Tuning a minibinder against an Rrf2 family regulator

How can a small helical protein cover a surface where greasy side chains lie right beside charged ones? That is the problem posed by this site on an Rrf2 family transcriptional regulator from Bacteroidota, where phenylalanines, methionine and isoleucine mingle with lysines and aspartates.

The target sequence, possibly a single domain: MFSKTCQYGIRAVIYVCSKSRNSERVGVKEICQAIDAPEFFTGKILQMLAKNKIISSAKGPNGGFYIDEDQKGIALIDIVKAIDGDNLFIGCGLGLNKCSEINPCPMHHEFKVIRDNLKTILSNKSISVLAEEVENGSVTLNRLIG

The starting binder, 63 residues long: GNGEKKVKEFREEVEEMKKNNLTEEDMERALDRMMELVEEHPEVSRELHRLFEELFEEYKKRQ

Here is the predicted structure of the unmutated complex.
């Protein structure tokens, strides 16, 4: 469903958001360790997320990545669009590149229902709510068990 | 379309890279290239990501 890049990106954003709730800024090394990804890969993901204004960065010795007030309402759908693009929400379930309302594939309308529901679910999941739920232990992203 | 041609080109690049040593710098360049292509051709984003994931899995296996 989500690309591996997108999966790591979502986990990175939620981690950064949880630290920002405690007024902490975090660097690439800490983030890559938290999400269990190579540092180069994490760095590029963070650059892409910052370019799309999903996360913020500050330079200097007390710098790092953080979530600004304007970013607290960012939803999972915004991250997915920034990394994977819109294709998951408008693409053909049969893999036909030109499937559309004008040129429907045999399953176009059925897949549209699924895509619309997915869009709704991902739009209703803000990063700030998810970060709070992870901190509470209500849900998990990457937890060591026992 | 033009996106499909770019997927074919990227696939050939990935297959060629698999024939050689994969350095961290090679992986960084491949990731930059994939992200650039996704931005230019969002309609083939899934295919581009899958190709990079194949390369990334090969890189991890060799580590």
């Amino acid at each position: 469903m989500f690309s591996k890049t997108c999966q790591y990106g979502i986990r990175a954003v939620i981690y950064v958001c949880s630290k920002s709730r405690n007024s902490e800024r975090v660097g690439v090394k800490e983030i890559c360790q938290a999400i269990d990804a190579p540092e180069f890969f994490t760095g590029k993901i963070l650059q892409m997320l910052a370019k799309n204004k999903i996360i913020s960065s500050a330079k200097g010795p007390n710098g790092g990545f953080y979530i600004d007030e304007d970013q607290k309402g960012i939803a999972l759908i915004d991250i997915v669009k920034a990394i994977d693009g819109d294709n998951l929400f408008i693409g053909c379930g049969l893999g036909l590149n030109k499937c559309s309302e004008i040129n429907p594939c045999p399953m176009h309308h059925e897949f549209k229902v699924i895509r619309d529901n997915l869009k709704t679910i991902l739009s209703n999941k803000s990063i700030s709510v998810l970060a709070e739920e992870v901190e509470n232990g209500s849900v998990t992203l990457n937890r060591l068990i026992g | 379309g033009n996106g499909e041609k770019k997927v074919k080109e990227f696939r050939e690049e990935v297959e060629e890279m698999k024939k050689n040593n994969l350095t961290e710098e090679d992986m960084e360049r491949a990731l930059d290239r994939m992200m650039e292509l996704v931005e230019e051709h969002p309609e083939v984003s899934r295919e581009l990501h899958r190709l990079f994931e194949e390369l990334f899995e090969e890189y991890k296996k060799r580590q």

All structures and outcomes here come from computer modelling of the interface, not from experiment. Each round mutates the template, meaning the best design so far. The starting binder meets the target with its second and third helices.

Round 1. Q: What does E39W do in the binder's helix 2? A: The modelled interface is essentially unchanged, so the template keeps E39. The glutamate forms a salt bridge with target K51, whereas the tryptophan finds no lasting partner. That bridge therefore seems dispensable.

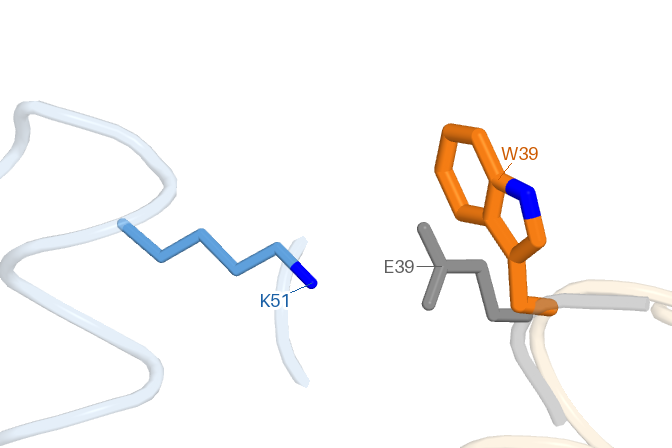
E39W is shown with the old side chain in gray, the new one in orange and target K51 in blue. In every panel, a dashed line is a polar contact in that particular model; the text counts only contacts that most of the models share.

Round 2. Q: How does H49N, in helix 3, fare? A: It is predicted to impair binding. The histidine lies against target S3 and I83, and hydrogen-bonds to S3, D84 and the I83 backbone. With asparagine, the binder's placement becomes uncertain, perhaps because a smaller side chain cannot span those partners.

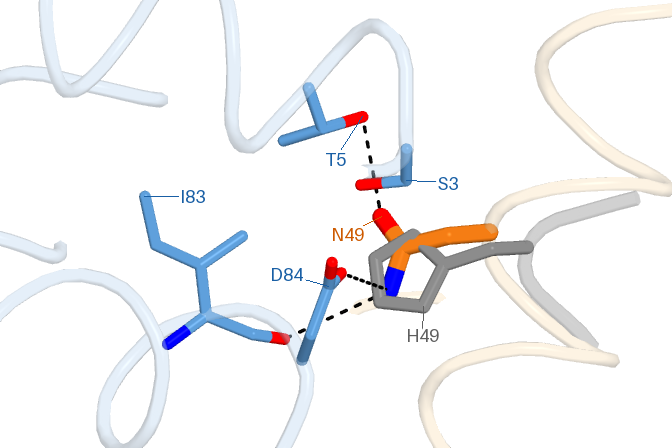
H49N is shown with target S3, T5, I83 and D84.

Round 3. Q: What follows from Y59V, late in helix 3? A: The modelled interface deteriorates. The tyrosine only grazes target F40, yet the valine variant cannot be placed reliably. A large ring may matter here, and valine's branched side chain is also less suited to a helix.

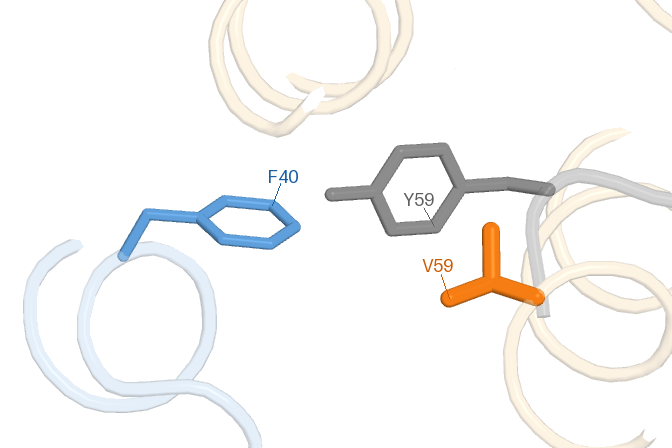
Y59V appears with target F40.

Round 4. Q: What is the effect of E24L in helix 2? A: It is predicted to impair binding severely. The glutamate rests against target F40, and with leucine no dependable arrangement emerges. Leucine might seem a natural partner for an aromatic ring, so this contact does not explain the loss.

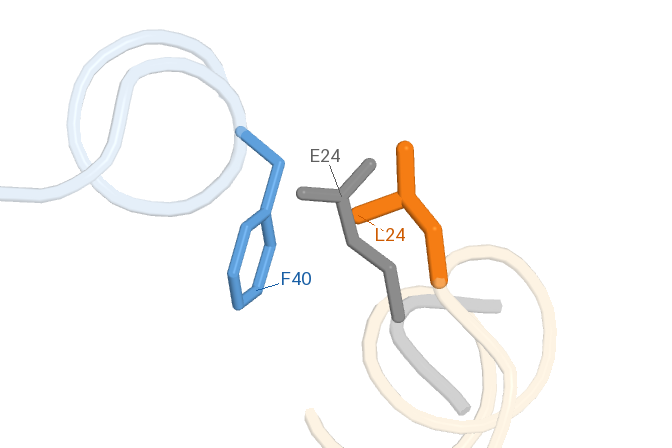
E24L is drawn with target F40.

Round 5. Q: What happens with D32Y in helix 2? A: The modelled interface deteriorates. The aspartate makes a salt bridge with target K44, while the tyrosine variant has no well-defined position on the target. Losing the negative charge opposite that lysine is a plausible cause.

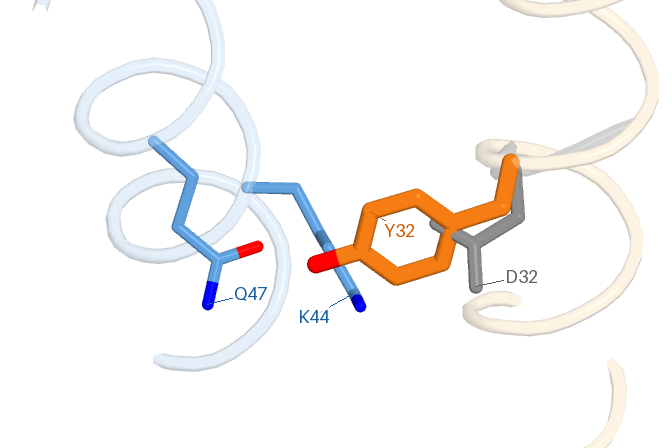
D32Y, laid onto the earlier design's pose, is shown with target K44 and Q47.

Round 6. Q: How does the design respond to E53N in helix 3? A: The mutation is expected to impair binding. The glutamate lies along target K4 and hydrogen-bonds to its backbone. Asparagine leaves the docking in doubt, possibly because it is too short to make the same bond.

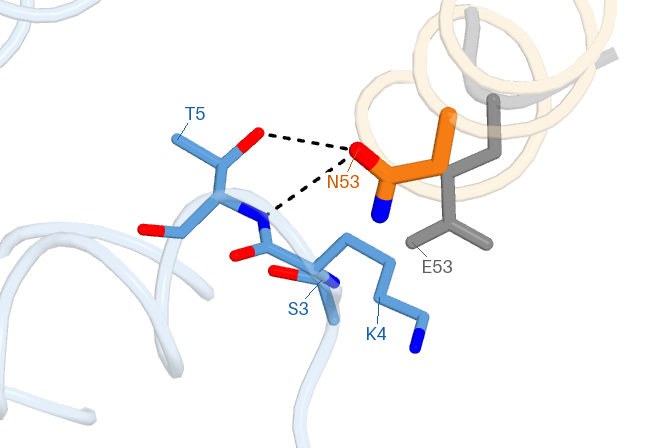
E53N appears with target S3, K4 and T5.

Round 7. Q: What does E47Q do in helix 3? A: The modelled interface improves, and Q47 enters the template. Neither side chain touches the target consistently, so direct contacts offer no explanation. Removing a negative charge from an acid-rich binder may help indirectly.

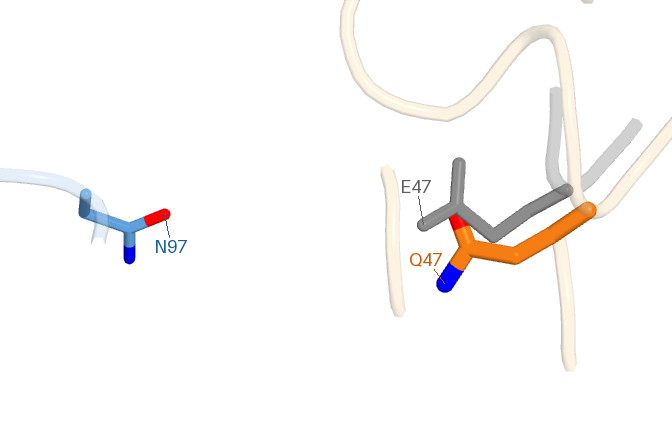
E47Q is shown with target N97.

Round 8. Q: What comes of E28D in helix 2? A: The modelled interface deteriorates sharply. The template's glutamate leans on target F40, but the aspartate variant has no trustworthy fit. Since the charge is preserved, the cause may be aspartate's shorter reach or its weaker preference for a helix.

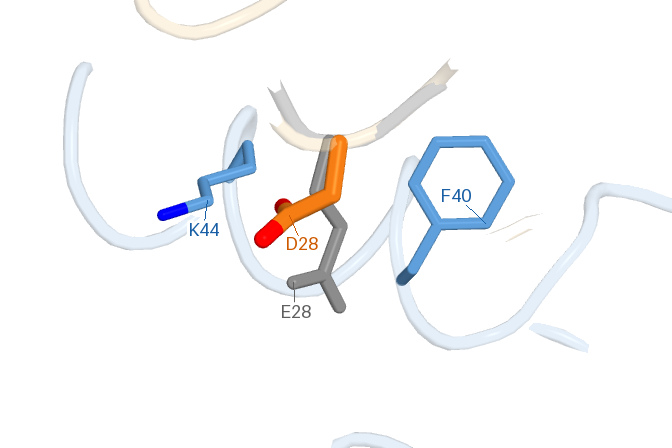
E28D is drawn with target F40 and K44.

Round 9. Q: How does K60D, near the end of helix 3, fare? A: It is predicted to impair binding. The lysine just brushes target Y8, and the aspartate holds no contact. Elsewhere, binder D32 and M35 gain packing against target K44, as does binder F56 against target K4, but binder Y59 leaves target F40. That lost aromatic contact may outweigh the gains.

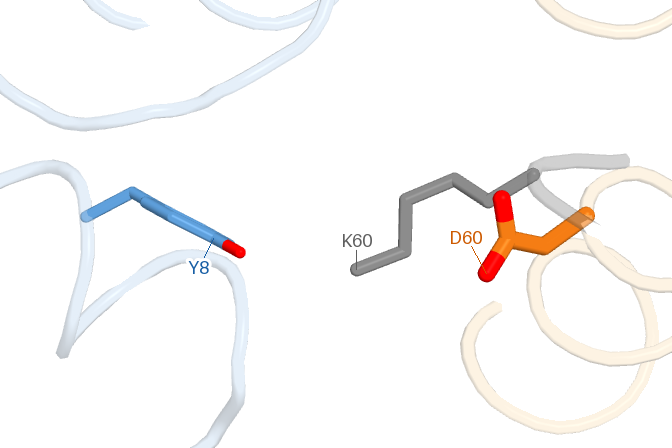
K60D appears with target Y8.

Round 10. Q: What is the effect of E57A in helix 3? A: The modelled interface deteriorates. Neither this template's glutamate nor the alanine has a persistent target contact, leaving the reason unclear. E57 does pair with target K4 in the starting design, so its charge may still contribute.

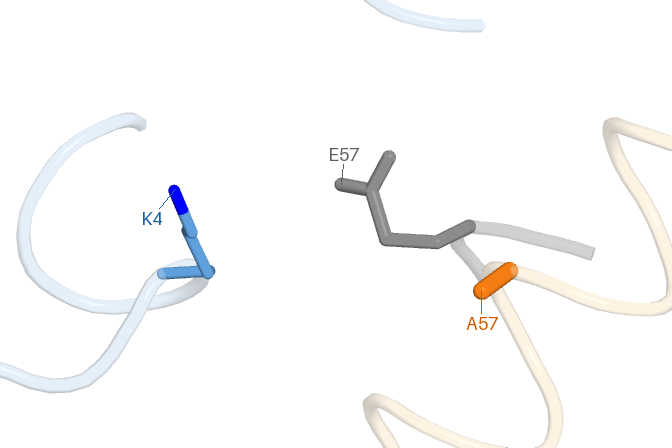
E57A is shown with target K4.

Round 11. Q: What follows from D32L in helix 2? A: It is predicted to impair binding greatly. Leucine cannot form the aspartate's salt bridge with target K44, and the complex becomes uncertain. With both tyrosine and leucine losing ground, the likely need here is a negative charge.

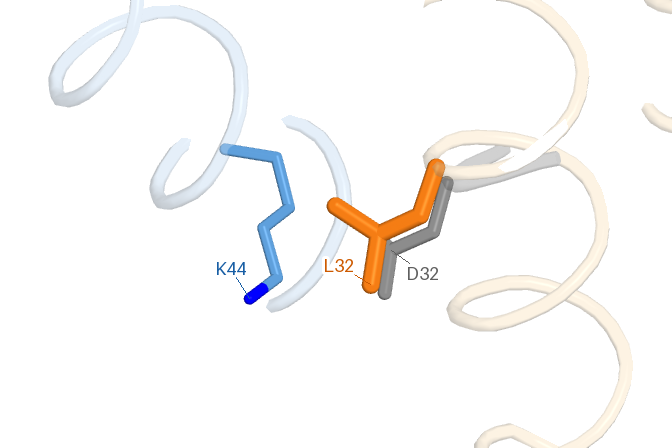
D32L is drawn with target K44.

Round 12. Q: What happens with M34K in helix 2? A: The modelled interface deteriorates. The methionine scarcely reaches target T5, while the lysine hydrogen-bonds to it. However, binder S45 loses its hydrogen bond to the backbone of target D84, and binder H49 no longer presses against target I83. The new bond seems a poor trade.

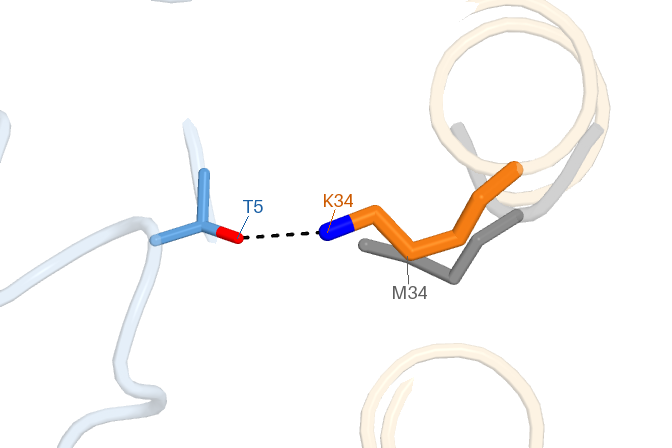
M34K appears with target T5.

Round 13. Q: What does H49Y do in helix 3? A: It is expected to impair binding severely. In this template, the histidine sits against target S3 and I83 and hydrogen-bonds to the I83 backbone. Tyrosine yields no reliable placement. Together with H49N, this suggests a spot matched to histidine's size and bonding geometry.

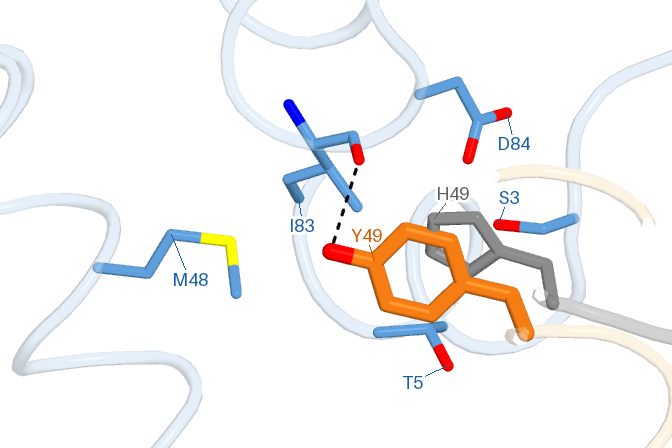
H49Y is shown with target S3, T5, M48, I83 and D84.

Round 14. Q: How does the design respond to E28P in helix 2? A: The modelled interface deteriorates greatly. Where glutamate meets target F40, proline leaves the binder's position unresolved. Proline lacks the backbone hydrogen that a helix uses for bonding. Like E28D, it points to a need for a longer, helix-friendly residue.

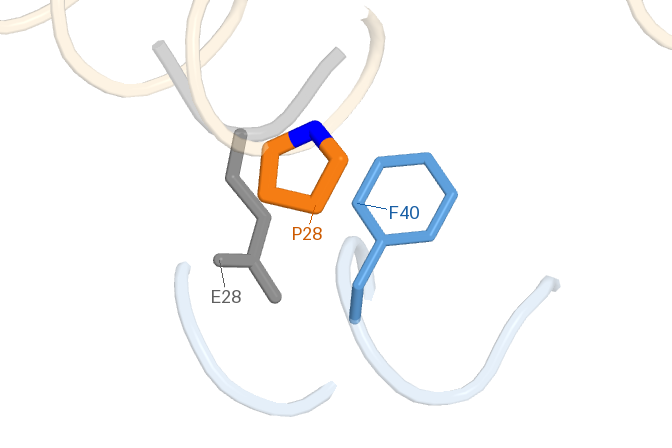
E28P is drawn with target F40.

Round 15. Q: What comes of M35F in helix 2? A: The modelled interface improves greatly, and F35 joins Q47 in the template. The methionine touches target M48, while the phenylalanine reaches both M48 and T5. Binder D32 also gains packing against target K44. The broad, rigid ring probably fills this space better than a flexible chain.

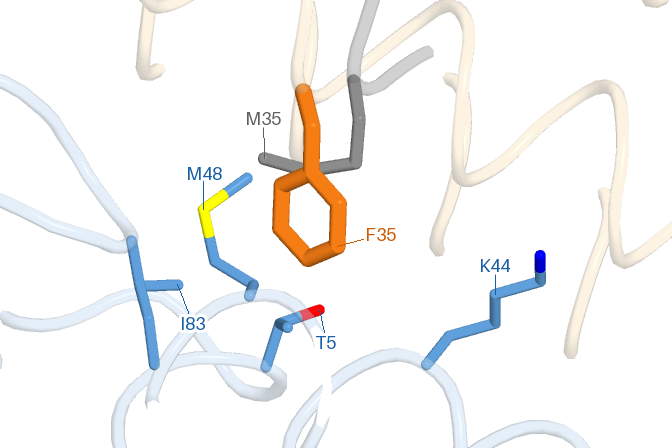
M35F appears with target T5, K44, M48 and I83.

Round 16. Q: How does F56I, in helix 3, fare? A: It is predicted to impair binding. The phenylalanine covers target P38 and F41, but isoleucine retains only F41. Being hydrophobic is apparently not enough without the ring's reach to the proline.

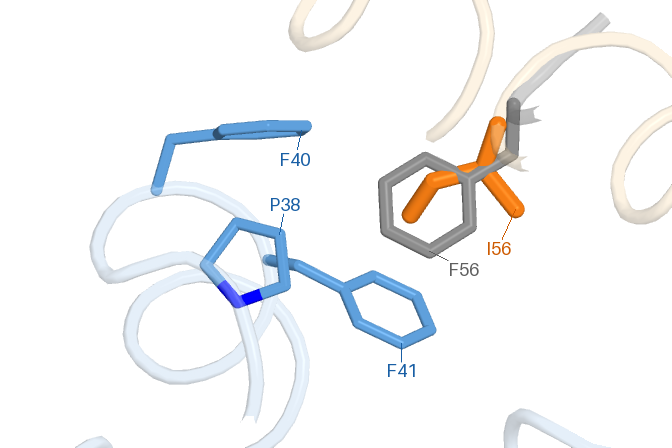
F56I is shown with target P38, F40 and F41.

Round 17. Q: What is the effect of Y59W in helix 3? A: It is predicted to improve binding, and W59 is carried forward. The template's tyrosine rests on target F40, and tryptophan keeps that contact while extending to P38. Given the loss with valine, this position seems to reward a broad aromatic surface.

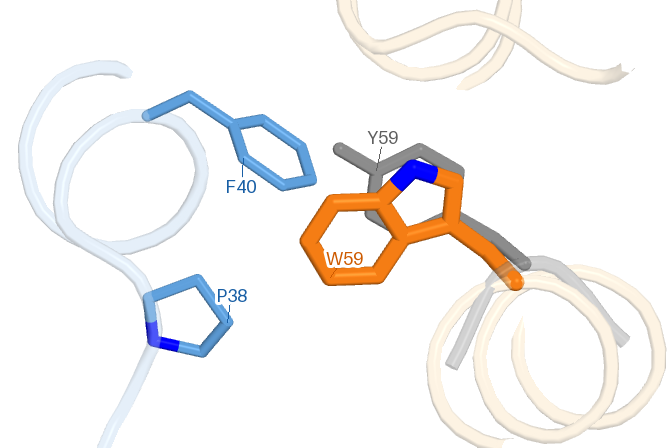
Y59W is drawn with target P38 and F40.

Round 18. Q: What happens with F35R in helix 2? A: The modelled interface deteriorates sharply, so F35 stays. Arginine keeps the contact with target M48 and hydrogen-bonds to the I83 backbone, but gives up T5. Binder E53 gains contact with target S3, while binder R46 loses its hydrogen bond to the backbone of target M1. Binder H49 loses both its bond to target S3 and its packing against I83. A long, charged side chain seems to disturb a region better served by a nonpolar one.

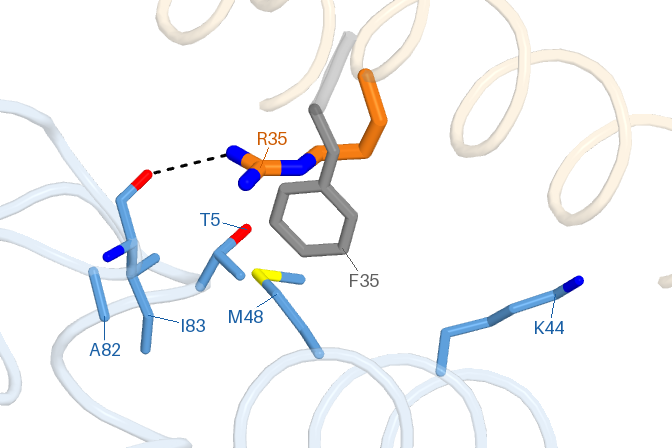
F35R appears with target T5, K44, M48, A82 and I83.

The best design carries M35F/E47Q/Y59W. Its interface is modelled with confidence, and it is predicted to bind far better than the starting design.

Its sequence: GNGEKKVKEFREEVEEMKKNNLTEEDMERALDRMFELVEEHPEVSRQLHRLFEELFEEWKKRQ

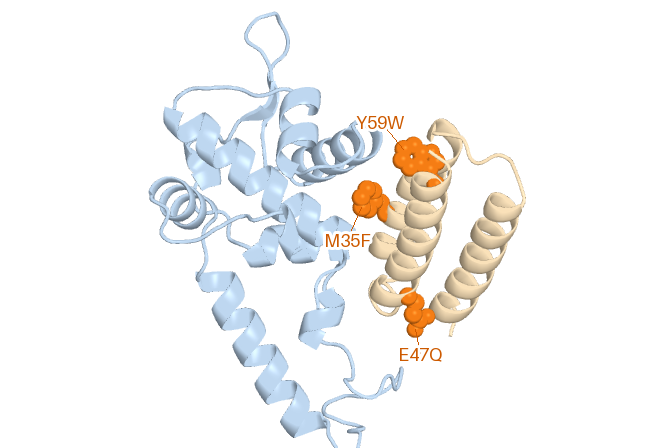
The whole final complex shows the target in pale blue and the binder in pale orange, with the side chains changed by M35F/E47Q/Y59W as orange spheres.

What does this target want from a binder? The predictions favor aromatic rings over its nonpolar patches: phenylalanine at binder position 35 against target T5 and M48, phenylalanine at 56 against target P38, F40 and F41, and tryptophan at 59 against P38 and F40. Binder M27, L31 and F52 also cover the target's phenylalanines, though they go untested here.

Around that core, the predictions favor particular polar residues. Binder H49 fits among target S3, I83 and D84, and binder D32 pairs with target K44. Glutamates at binder positions 53 and 57 meet target K4, and those at 24 and 28 lie against target F40. Glutamine is preferred to glutamate at binder position 47 despite making no lasting contact, while the salt bridge from binder E39 appears optional.

On the binder, the models argue against resizing H49, replacing E24 or D32 with hydrophobic residues, shortening E28, E53 or E57, and putting proline at 28. They also disfavor smaller aliphatic residues at 56 and 59, positive charges at 34 and 35, and aspartate at 60. A new contact is best judged together with whatever it displaces elsewhere in the interface.